Researcher: The target is a methyl-accepting chemotaxis protein from Pseudomonas.

Target sequence: MTSANAVHITQIASLLRSLRDAVNELEQFELAHVKHLTGDQTVDSRQSLSQCFANFQNSITDMGNGLASVAVATGEVSEL

Starting antibody Fv, numbered sequentially along each chain: VH: QVQLQESGPGLVKPSETLSLTCTVSGFSMTSNDLHWVRQAPGKGLEWLGVIFGGGSTQYNTPFTSRLTISVDTSKNQFSLKLSSVTAADTAVYYCARQPNFELAHWGQGTLVTVSS VL: EIVLTQSPDFQSVTPKEKVTITCRASQSVILALHWYQQKPDQSPKLLIKHAKALESGIPSRFSGSGSGTDFTLTINSLEAEDAATYYCQQQKGARLTFGQGTKLEIK

Modelled complex:
Amino acid sequence: MTSANAVHITQIASLLRSLRDAVNELEQFELAHVKHLTGDQTVDSRQSLSQCFANFQNSITDMGNGLASVAVATGEVSEL
Amino acid sequence: QVQLQESGPGLVKPSETLSLTCTVSGFSMTSNDLHWVRQAPGKGLEWLGVIFGGGSTQYNTPFTSRLTISVDTSKNQFSLKLSSVTAADTAVYYCARQPNFELAHWGQGTLVTVSS
Amino acid sequence: EIVLTQSPDFQSVTPKEKVTITCRASQSVILALHWYQQKPDQSPKLLIKHAKALESGIPSRFSGSGSGTDFTLTINSLEAEDAATYYCQQQKGARLTFGQGTKLEIK
Repeated sequence: MTSANAVHITQIASLLRSLRDAVNELEQFELAHVKHLTGDQTVDSRQSLSQCFANFQNSITDMGNGLASVAVATGEVSEL
Repeated sequence: QVQLQESGPGLVKPSETLSLTCTVSGFSMTSNDLHWVRQAPGKGLEWLGVIFGGGSTQYNTPFTSRLTISVDTSKNQFSLKLSSVTAADTAVYYCARQPNFELAHWGQGTLVTVSS
Repeated sequence: EIVLTQSPDFQSVTPKEKVTITCRASQSVILALHWYQQKPDQSPKLLIKHAKALESGIPSRFSGSGSGTDFTLTINSLEAEDAATYYCQQQKGARLTFGQGTKLEIK
């Protein structure tokens, strides 16, 4: 019998991958938009924006590690 | 078929910029985290940094002032530039793919020697 | 920064023996700890992910254990082909660090 844990681990893993992809797409769009700006503010804005997206990625990785801990505890690591 | 292959000059003069390219195939660069790792001769693995699918980066602290990682999705390539090199930067350089939470796929590595 | 310290740095081993390699993290990484094997002139190969899960295609004589700060890689019946250097690696967040490596040689 497949456990409810396996179903939810699979769902969360899929949501995290979707979140990562959406963050990556948003960054590509915003980075292209910033390239059309001129002046010294353009450099500062790119650096600030890049740090925000890096922070998003750090958070996604932390959530993935939490999910992996659950998967290990339940024997469901293959579902990641 | 997932593949990563490093390329670039094998010899770089001190104080110049080391520049390497990793050509990838078999996966979407925008859905993966892509890493550079190096290994000095006879030494251990040293993580340099990561570029995320959207273009943001995280660099290992000692390299924040000298390292740039960038991506060119139209060429299926991501690149490393390390400025102001010294003999201490002599190493085998690896590119690696992180599809989820582990470095599952590695290039074969390329030796870069920093010498006059 | 999270520092990983492996022990031992080097071990000369006899085939069929059980080999234990340890990795200690300077702060808890929970289960975000992975093990790699590197043979001479080759790139690293993932062995164990998330401290305990065997990567596909890796022989069952390899196992991982531990959580938090103390981790162990075990080779239960060493084969000659297992002569290599072994690295632990953590990824709490997006930043990675590697242990210094443990070199196993055949006696």

Modeller: The structures and effects on binding all come from a prediction model, so they are presumably sensible guesses, but none is measured.

Researcher: What happens with heavy G53R and heavy Q98N together?

Modeller: The pair is disfavored by the calculation. Originally, heavy Gly53 just brushes target Asn24 and Gln28, and heavy Gln98 grazes target Arg20. The variant cannot be placed reliably on the target, so its contacts are unknown. Arginine may be too bulky for the glycine's spot, but neither swap can be blamed individually.

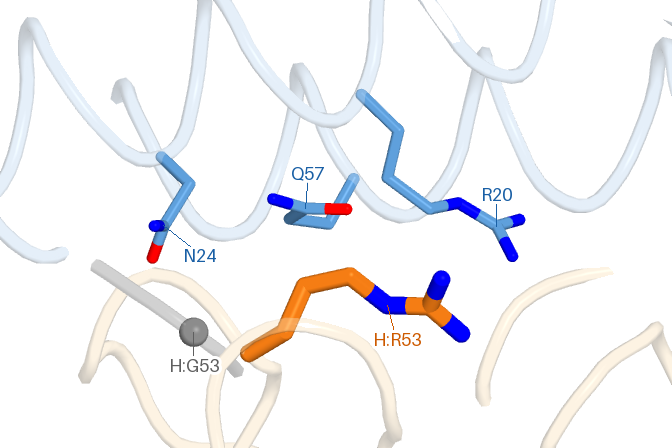
Heavy G53R, with the old residue in gray, the new side chain in orange, and target Arg20, Asn24 and Gln57 in blue. Each close-up shows one of several predicted models, with close polar atoms joined by dashes; the description keeps to bonds found in a majority of the models.

Researcher: How does heavy S56F compare with the starting design?

Modeller: The calculation disfavors it. Heavy Ser56, in CDR-H2, hydrogen-bonds to target Glu27 through both backbone and side chain. Phenylalanine has no hydroxyl to offer that carboxylate and needs far more room. Either could matter, though the variant's pose is too uncertain to tell.

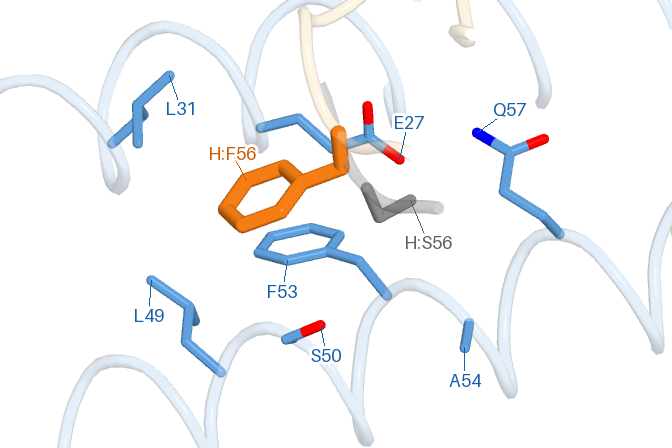
Heavy S56F amid target residues including Glu27, Leu31, Phe53 and Ala54.

Researcher: And heavy P99E, in CDR-H3?

Modeller: It comes out about even, so the starting design remains the baseline. Heavy Pro99 hydrogen-bonds to target Arg20 through its backbone, and glutamate does the same without forming a salt bridge. A backbone contact can survive a change of side chain, which may explain the tolerance. Heavy Gly53 gains a backbone bond to target Gln28, with no net benefit.

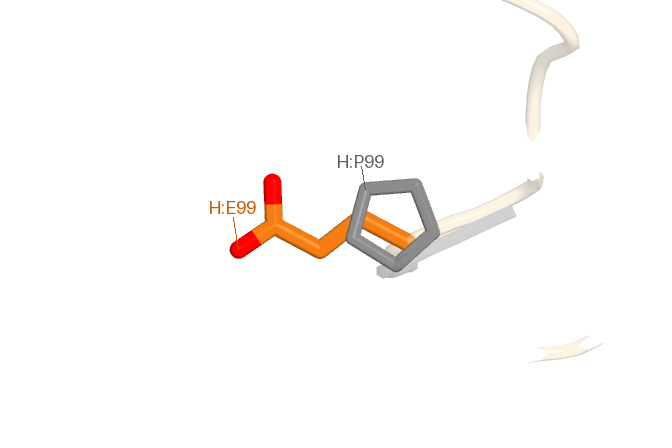
Heavy P99E, with no target residue near enough to be drawn.

Researcher: What about heavy F52W, in CDR-H2?

Modeller: This swap is favored by the calculation and enters the baseline. Heavy Phe52 rests against target Gln57. Tryptophan keeps that contact and also reaches target Ala54, about a helical turn away. The larger ring system probably helps by covering more of the helix surface.

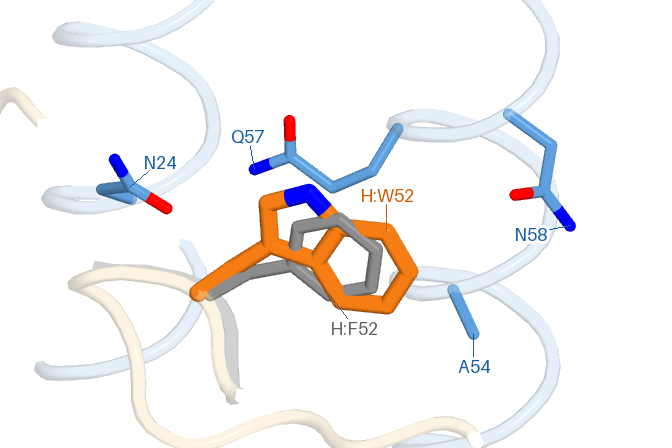
Heavy F52W beside target Asn24, Ala54, Gln57 and Asn58.

Researcher: On that baseline, what does heavy S31D do?

Modeller: It is disfavored. Heavy Ser31, in CDR-H1, hydrogen-bonds to target Asp21 and, through its backbone, to target Arg20. Aspartate gives up those bonds and sets a negative charge beside target Asp21, so repulsion is a likely cause. Heavy Gly53 also loses a backbone bond to target Asn24.

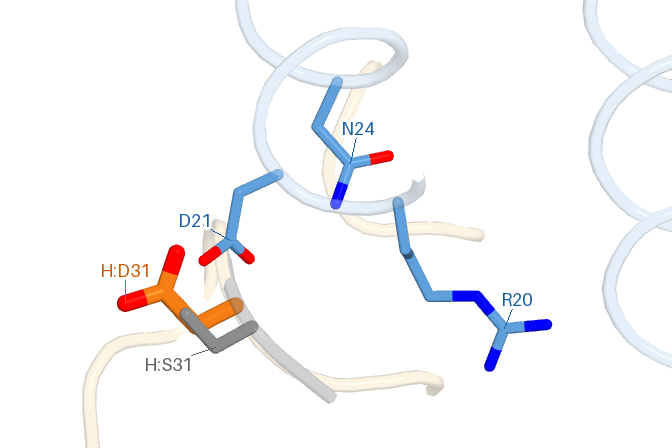
Heavy S31D with target Arg20, Asp21 and Asn24.

Researcher: How does heavy G55R fare?

Modeller: The calculation disfavors this variant. Heavy Gly55, in CDR-H2, only skims target Glu27, whereas arginine lies against target Asn24, Glu25 and Gln28 and forms a salt bridge with that Glu25. But the pose shifts. Despite added contacts from heavy Trp52 and light Ala94, heavy Thr30 and Ser31 lose their hydrogen bonds to the target. The new bridge apparently does not repay the rearrangement.

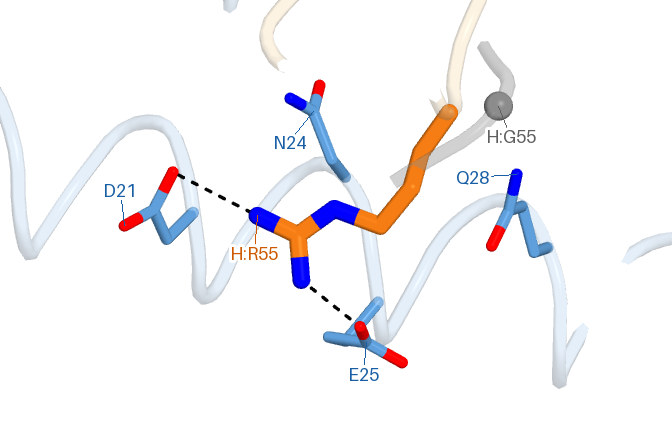
Heavy G55R near target Asp21, Asn24, Glu25 and Gln28, with the old binder laid onto the new pose.

Researcher: What comes of heavy T30S, in CDR-H1?

Modeller: The calculation is essentially indifferent, and threonine stays. Either residue bonds to target Asn24 through its backbone, so the methyl group seems dispensable. Elsewhere, heavy Asn100 gains a hydrogen bond to target Arg17, while those from heavy Ser31 to target Asp21 and heavy Gly53 to target Asn24 disappear.

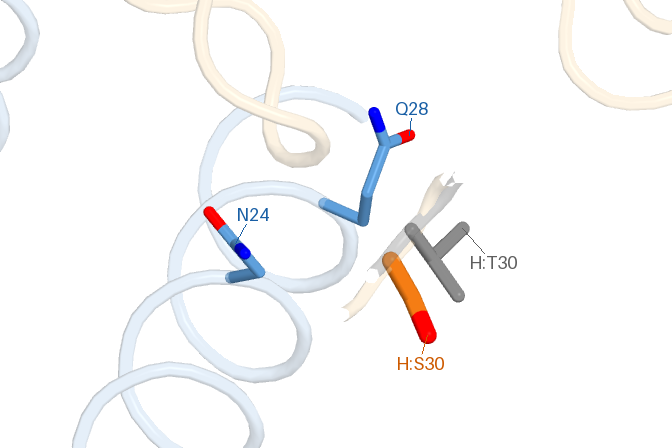
Heavy T30S next to target Asn24 and Gln28.

Researcher: And heavy L103R, in CDR-H3?

Modeller: It is favored and carried forward. Neither leucine nor arginine makes lasting contact with the target, so direct contacts do not explain this. Elsewhere, heavy Asp33 now meets and hydrogen-bonds to target Thr61, and heavy Trp52 reaches target Asn58, while heavy Ser31, Gly53 and Phe101 lose contacts. The effect may be indirect, through how the loop sits.

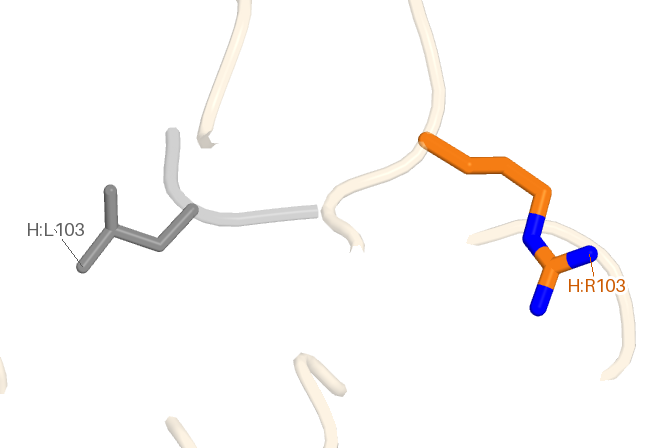
Heavy L103R, with the old binder laid onto the new pose and no target residue close enough to show.

Researcher: What about heavy N100I with light G93D?

Modeller: The calculation favors the pair, and both join the baseline. Heavy Asn100 lies against target Gly64 and Ala68, hydrogen-bonding to target Asn65 and the Gly64 backbone. Isoleucine instead nestles against target Leu16, Arg17 and Arg20, with a backbone bond to that Arg17. Leucine and the hydrocarbon stems of arginines plausibly suit a nonpolar partner.

In CDR-L3, light Gly93's backbone bonds to target Asp62 and Asn65 give way to an aspartate that touches and hydrogen-bonds to target Asn58. Heavy Phe101 also reaches target Ala71, and light Lys49 bonds to the backbone of target Leu80. The credit cannot be divided between the swaps.

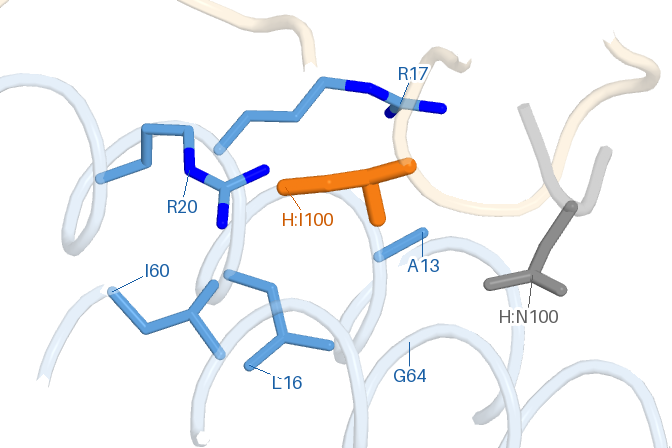
Heavy N100I near target Leu16, Arg17, Arg20 and Gly64, with the old binder laid onto the new pose.

Researcher: How do heavy S56P and light K92Q fare together?

Modeller: They are strongly disfavored. Proline has neither a backbone NH nor a hydroxyl, and although it touches target Glu27, it loses serine's hydrogen bonds there and its packing against target Phe53 and Ala54. Light Lys92 trades a salt bridge with target Asp62 for glutamine's backbone bond to target Asn65. Heavy Asp33 also lets go of target Thr61. Both swaps may contribute.

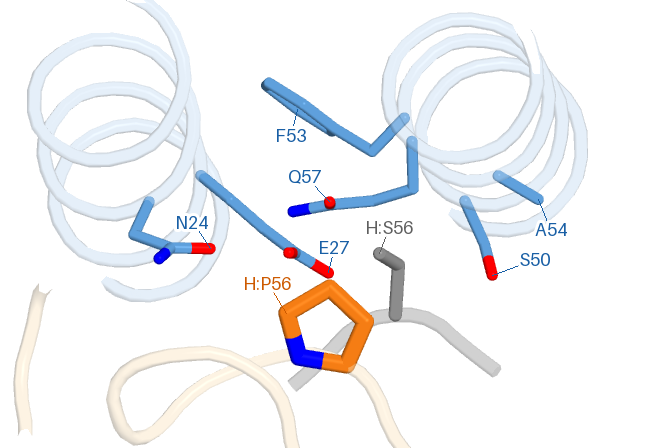
Heavy S56P among target residues including Glu27, Phe53 and Ala54.

Researcher: And heavy I100E with light K92N?

Modeller: This variant is disfavored by the calculation. Heavy Glu100 forms a salt bridge with target Arg20 and a hydrogen bond to target Thr61, but abandons isoleucine's packing around target Leu16. Light Asn92 bonds through its backbone to target Asn65, replacing the bridge to target Asp62. Heavy Asp33 also loses its bridge to target Arg20, so the new acid may merely displace an existing partner.

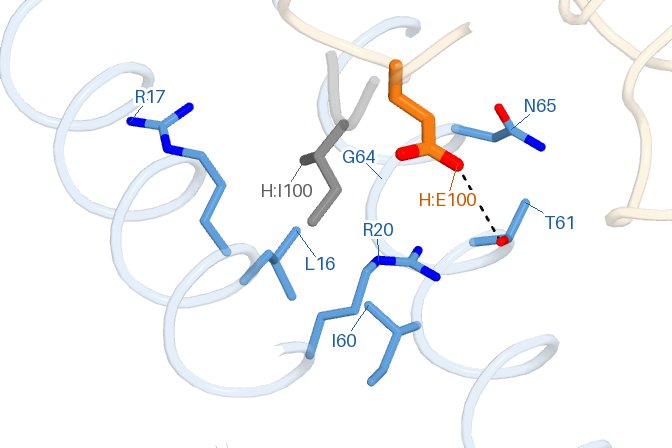
Heavy I100E with nearby target residues, including Leu16, Arg20, Thr61 and Gly64.

Researcher: What do heavy S31G and heavy F101N do?

Modeller: Together they are neither favored nor disfavored, so the baseline stands. Heavy Ser31 now only grazes target Arg20 and Asp21, while glycine makes a backbone bond to that arginine. Heavy Phe101 contacts target Ile9, Ala13, Leu67, Ala68, Ala71, Glu79 and Leu80, whereas asparagine rests on target Gly64. Gains elsewhere, including heavy Gln98 bonding to target Asn65, may compensate, but the contacts do not fully explain the tie.

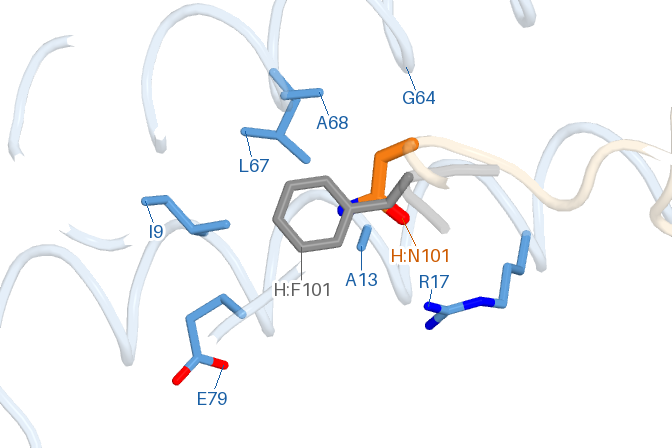
Heavy F101N amid target residues including Ile9, Ala13, Gly64 and Leu67.

Researcher: What about heavy D33H with heavy I100S?

Modeller: The calculation disfavors them by a wide margin. Heavy Asp33, in CDR-H1, forms a salt bridge with target Arg20 and hydrogen-bonds to target Thr61, while histidine scarcely reaches either. Heavy Ser100 retains only a glancing contact with target Arg20 in place of isoleucine's packing. Both swaps withdraw support from the same arginine, which may explain the size of the drop.

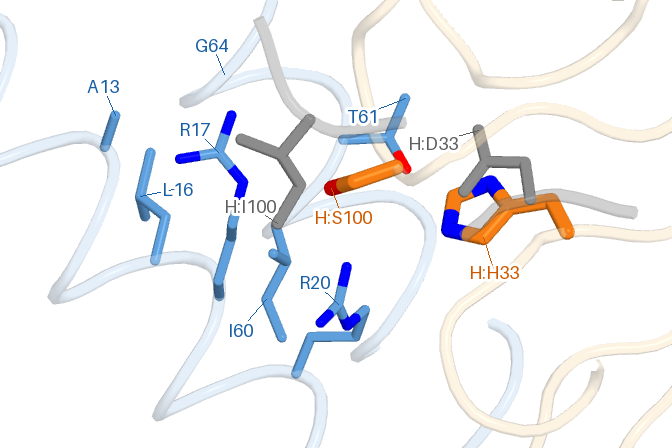
Heavy I100S and D33H with target residues including Leu16, Arg17, Arg20 and Thr61.

Researcher: How does light K92E do alone?

Modeller: It is disfavored. Lysine's salt bridge with target Asp62 vanishes, and glutamate makes only marginal contact there. Light Asp93 also ends up near that target acid, and heavy Ile100 loses hold of target Arg17. This isolated swap suggests that positive charge suits the position, consistent with the glutamine and asparagine variants.

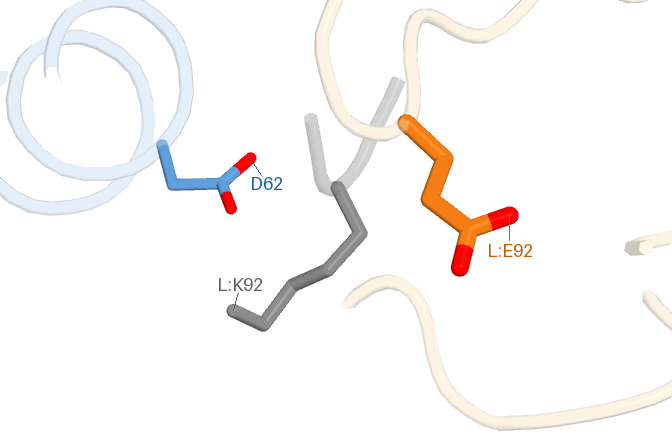
Light K92E beside target Asp62.

Researcher: And heavy T30S combined with heavy W52F?

Modeller: The calculation disfavors the combination. Heavy Ser30 keeps the backbone bond to target Asn24. Heavy Phe52 still covers target Ala54 and Gln57 but lacks tryptophan's reach to target Asn58, and heavy Asp33 loses target Thr61. Since heavy T30S alone is neutral on an earlier baseline, the smaller ring is the likelier cause.

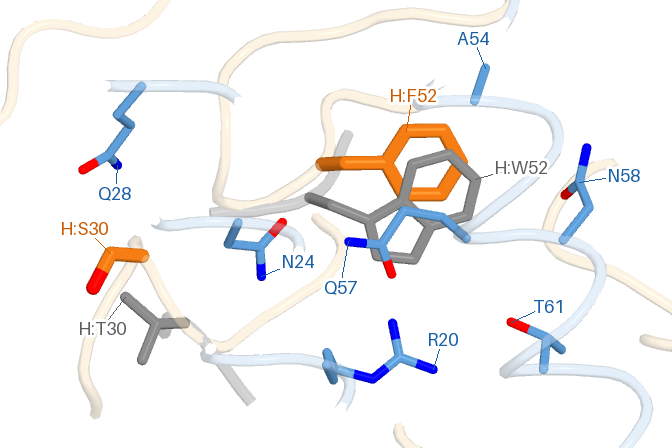
Heavy W52F and T30S with target residues including Asn24, Ala54, Gln57 and Asn58.

Researcher: What happens with heavy F101Y?

Modeller: The result is roughly a tie, and phenylalanine stays. Tyrosine occupies the same largely nonpolar patch, missing only target Ala13. Its hydroxyl picks up no hydrogen bond to the target, so it seems to add little.

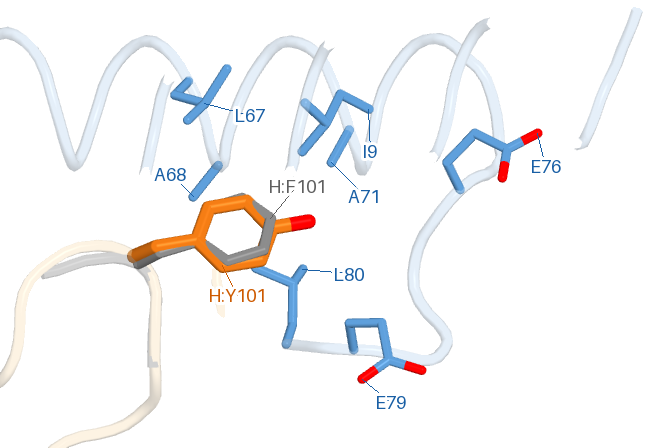
Heavy F101Y against target residues including Ile9, Leu67, Ala71 and Leu80.

Researcher: What does light I30Y, in CDR-L1, do?

Modeller: It is disfavored by the calculation. Neither residue touches the target consistently, so the cause is unclear. Light Lys49 and Asp93 lose hydrogen bonds to target Leu80 and Asn58, respectively, while heavy Ser31 and Gln58 gain others, hinting at an indirect effect.

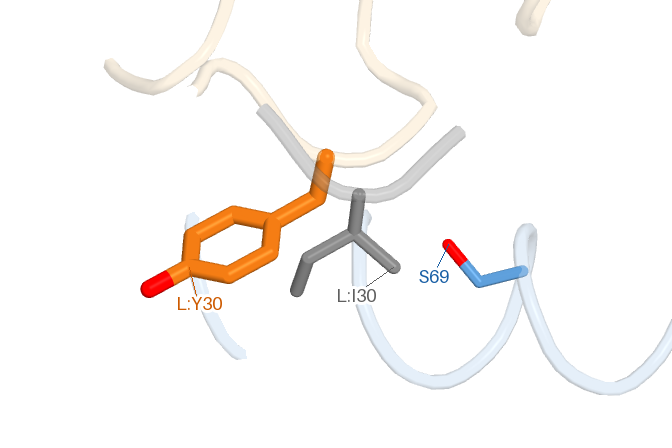
Light I30Y with target Ser69.

Researcher: Which design comes out best overall?

Modeller: The one carrying heavy F52W, N100I and L103R with light G93D. The calculation strongly favors it over the start, and its interface is predicted with confidence.

Its sequence: VH: QVQLQESGPGLVKPSETLSLTCTVSGFSMTSNDLHWVRQAPGKGLEWLGVIWGGGSTQYNTPFTSRLTISVDTSKNQFSLKLSSVTAADTAVYYCARQPIFERAHWGQGTLVTVSS VL: EIVLTQSPDFQSVTPKEKVTITCRASQSVILALHWYQQKPDQSPKLLIKHAKALESGIPSRFSGSGSGTDFTLTINSLEAEDAATYYCQQQKDARLTFGQGTKLEIK

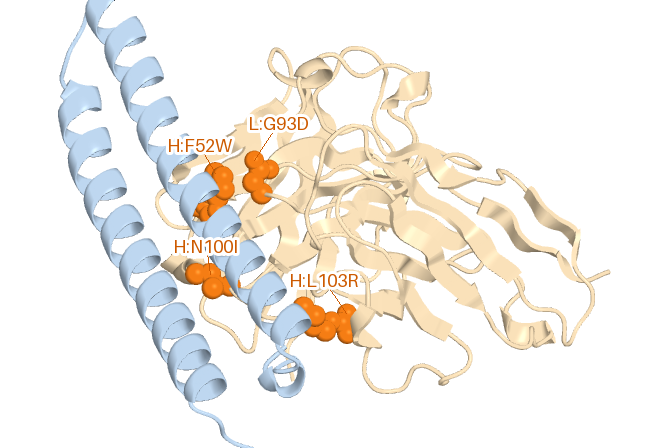
The whole final complex, with the target pale blue, the binder pale orange and side chains that differ from the start as orange spheres.

Researcher: So what does this target want from a binder?

Modeller: The predictions favor broad packing across its helices, with matched polar partners alongside. The clearest single-swap evidence at the interface supports a large aromatic, heavy Trp52, over target Ala54, Gln57 and Asn58, and a positive light Lys92 opposite target Asp62. It also supports a small hydrogen-bond donor, heavy Ser56, at target Glu27.

Paired swaps suggest an acidic heavy Asp33 for target Arg20 and Thr61, a nonpolar heavy Ile100 against target Leu16, Arg17 and Arg20, and a hydrogen-bonding light Asp93 at target Asn58. Heavy Arg103 is favored without steady contact. Heavy Phe101 covers a wide patch, yet tyrosine is tolerated there, as is asparagine alongside heavy S31G. Light Leu31, His50 and Lys52 cover the area around target Val72, though their preferences are untested.

The predictions argue against acids at heavy 31 or light 92, which face target aspartates, and against bulky replacements for heavy Gly55 or Ser56. They also disfavor the variants that gain a salt bridge while dislodging established contacts.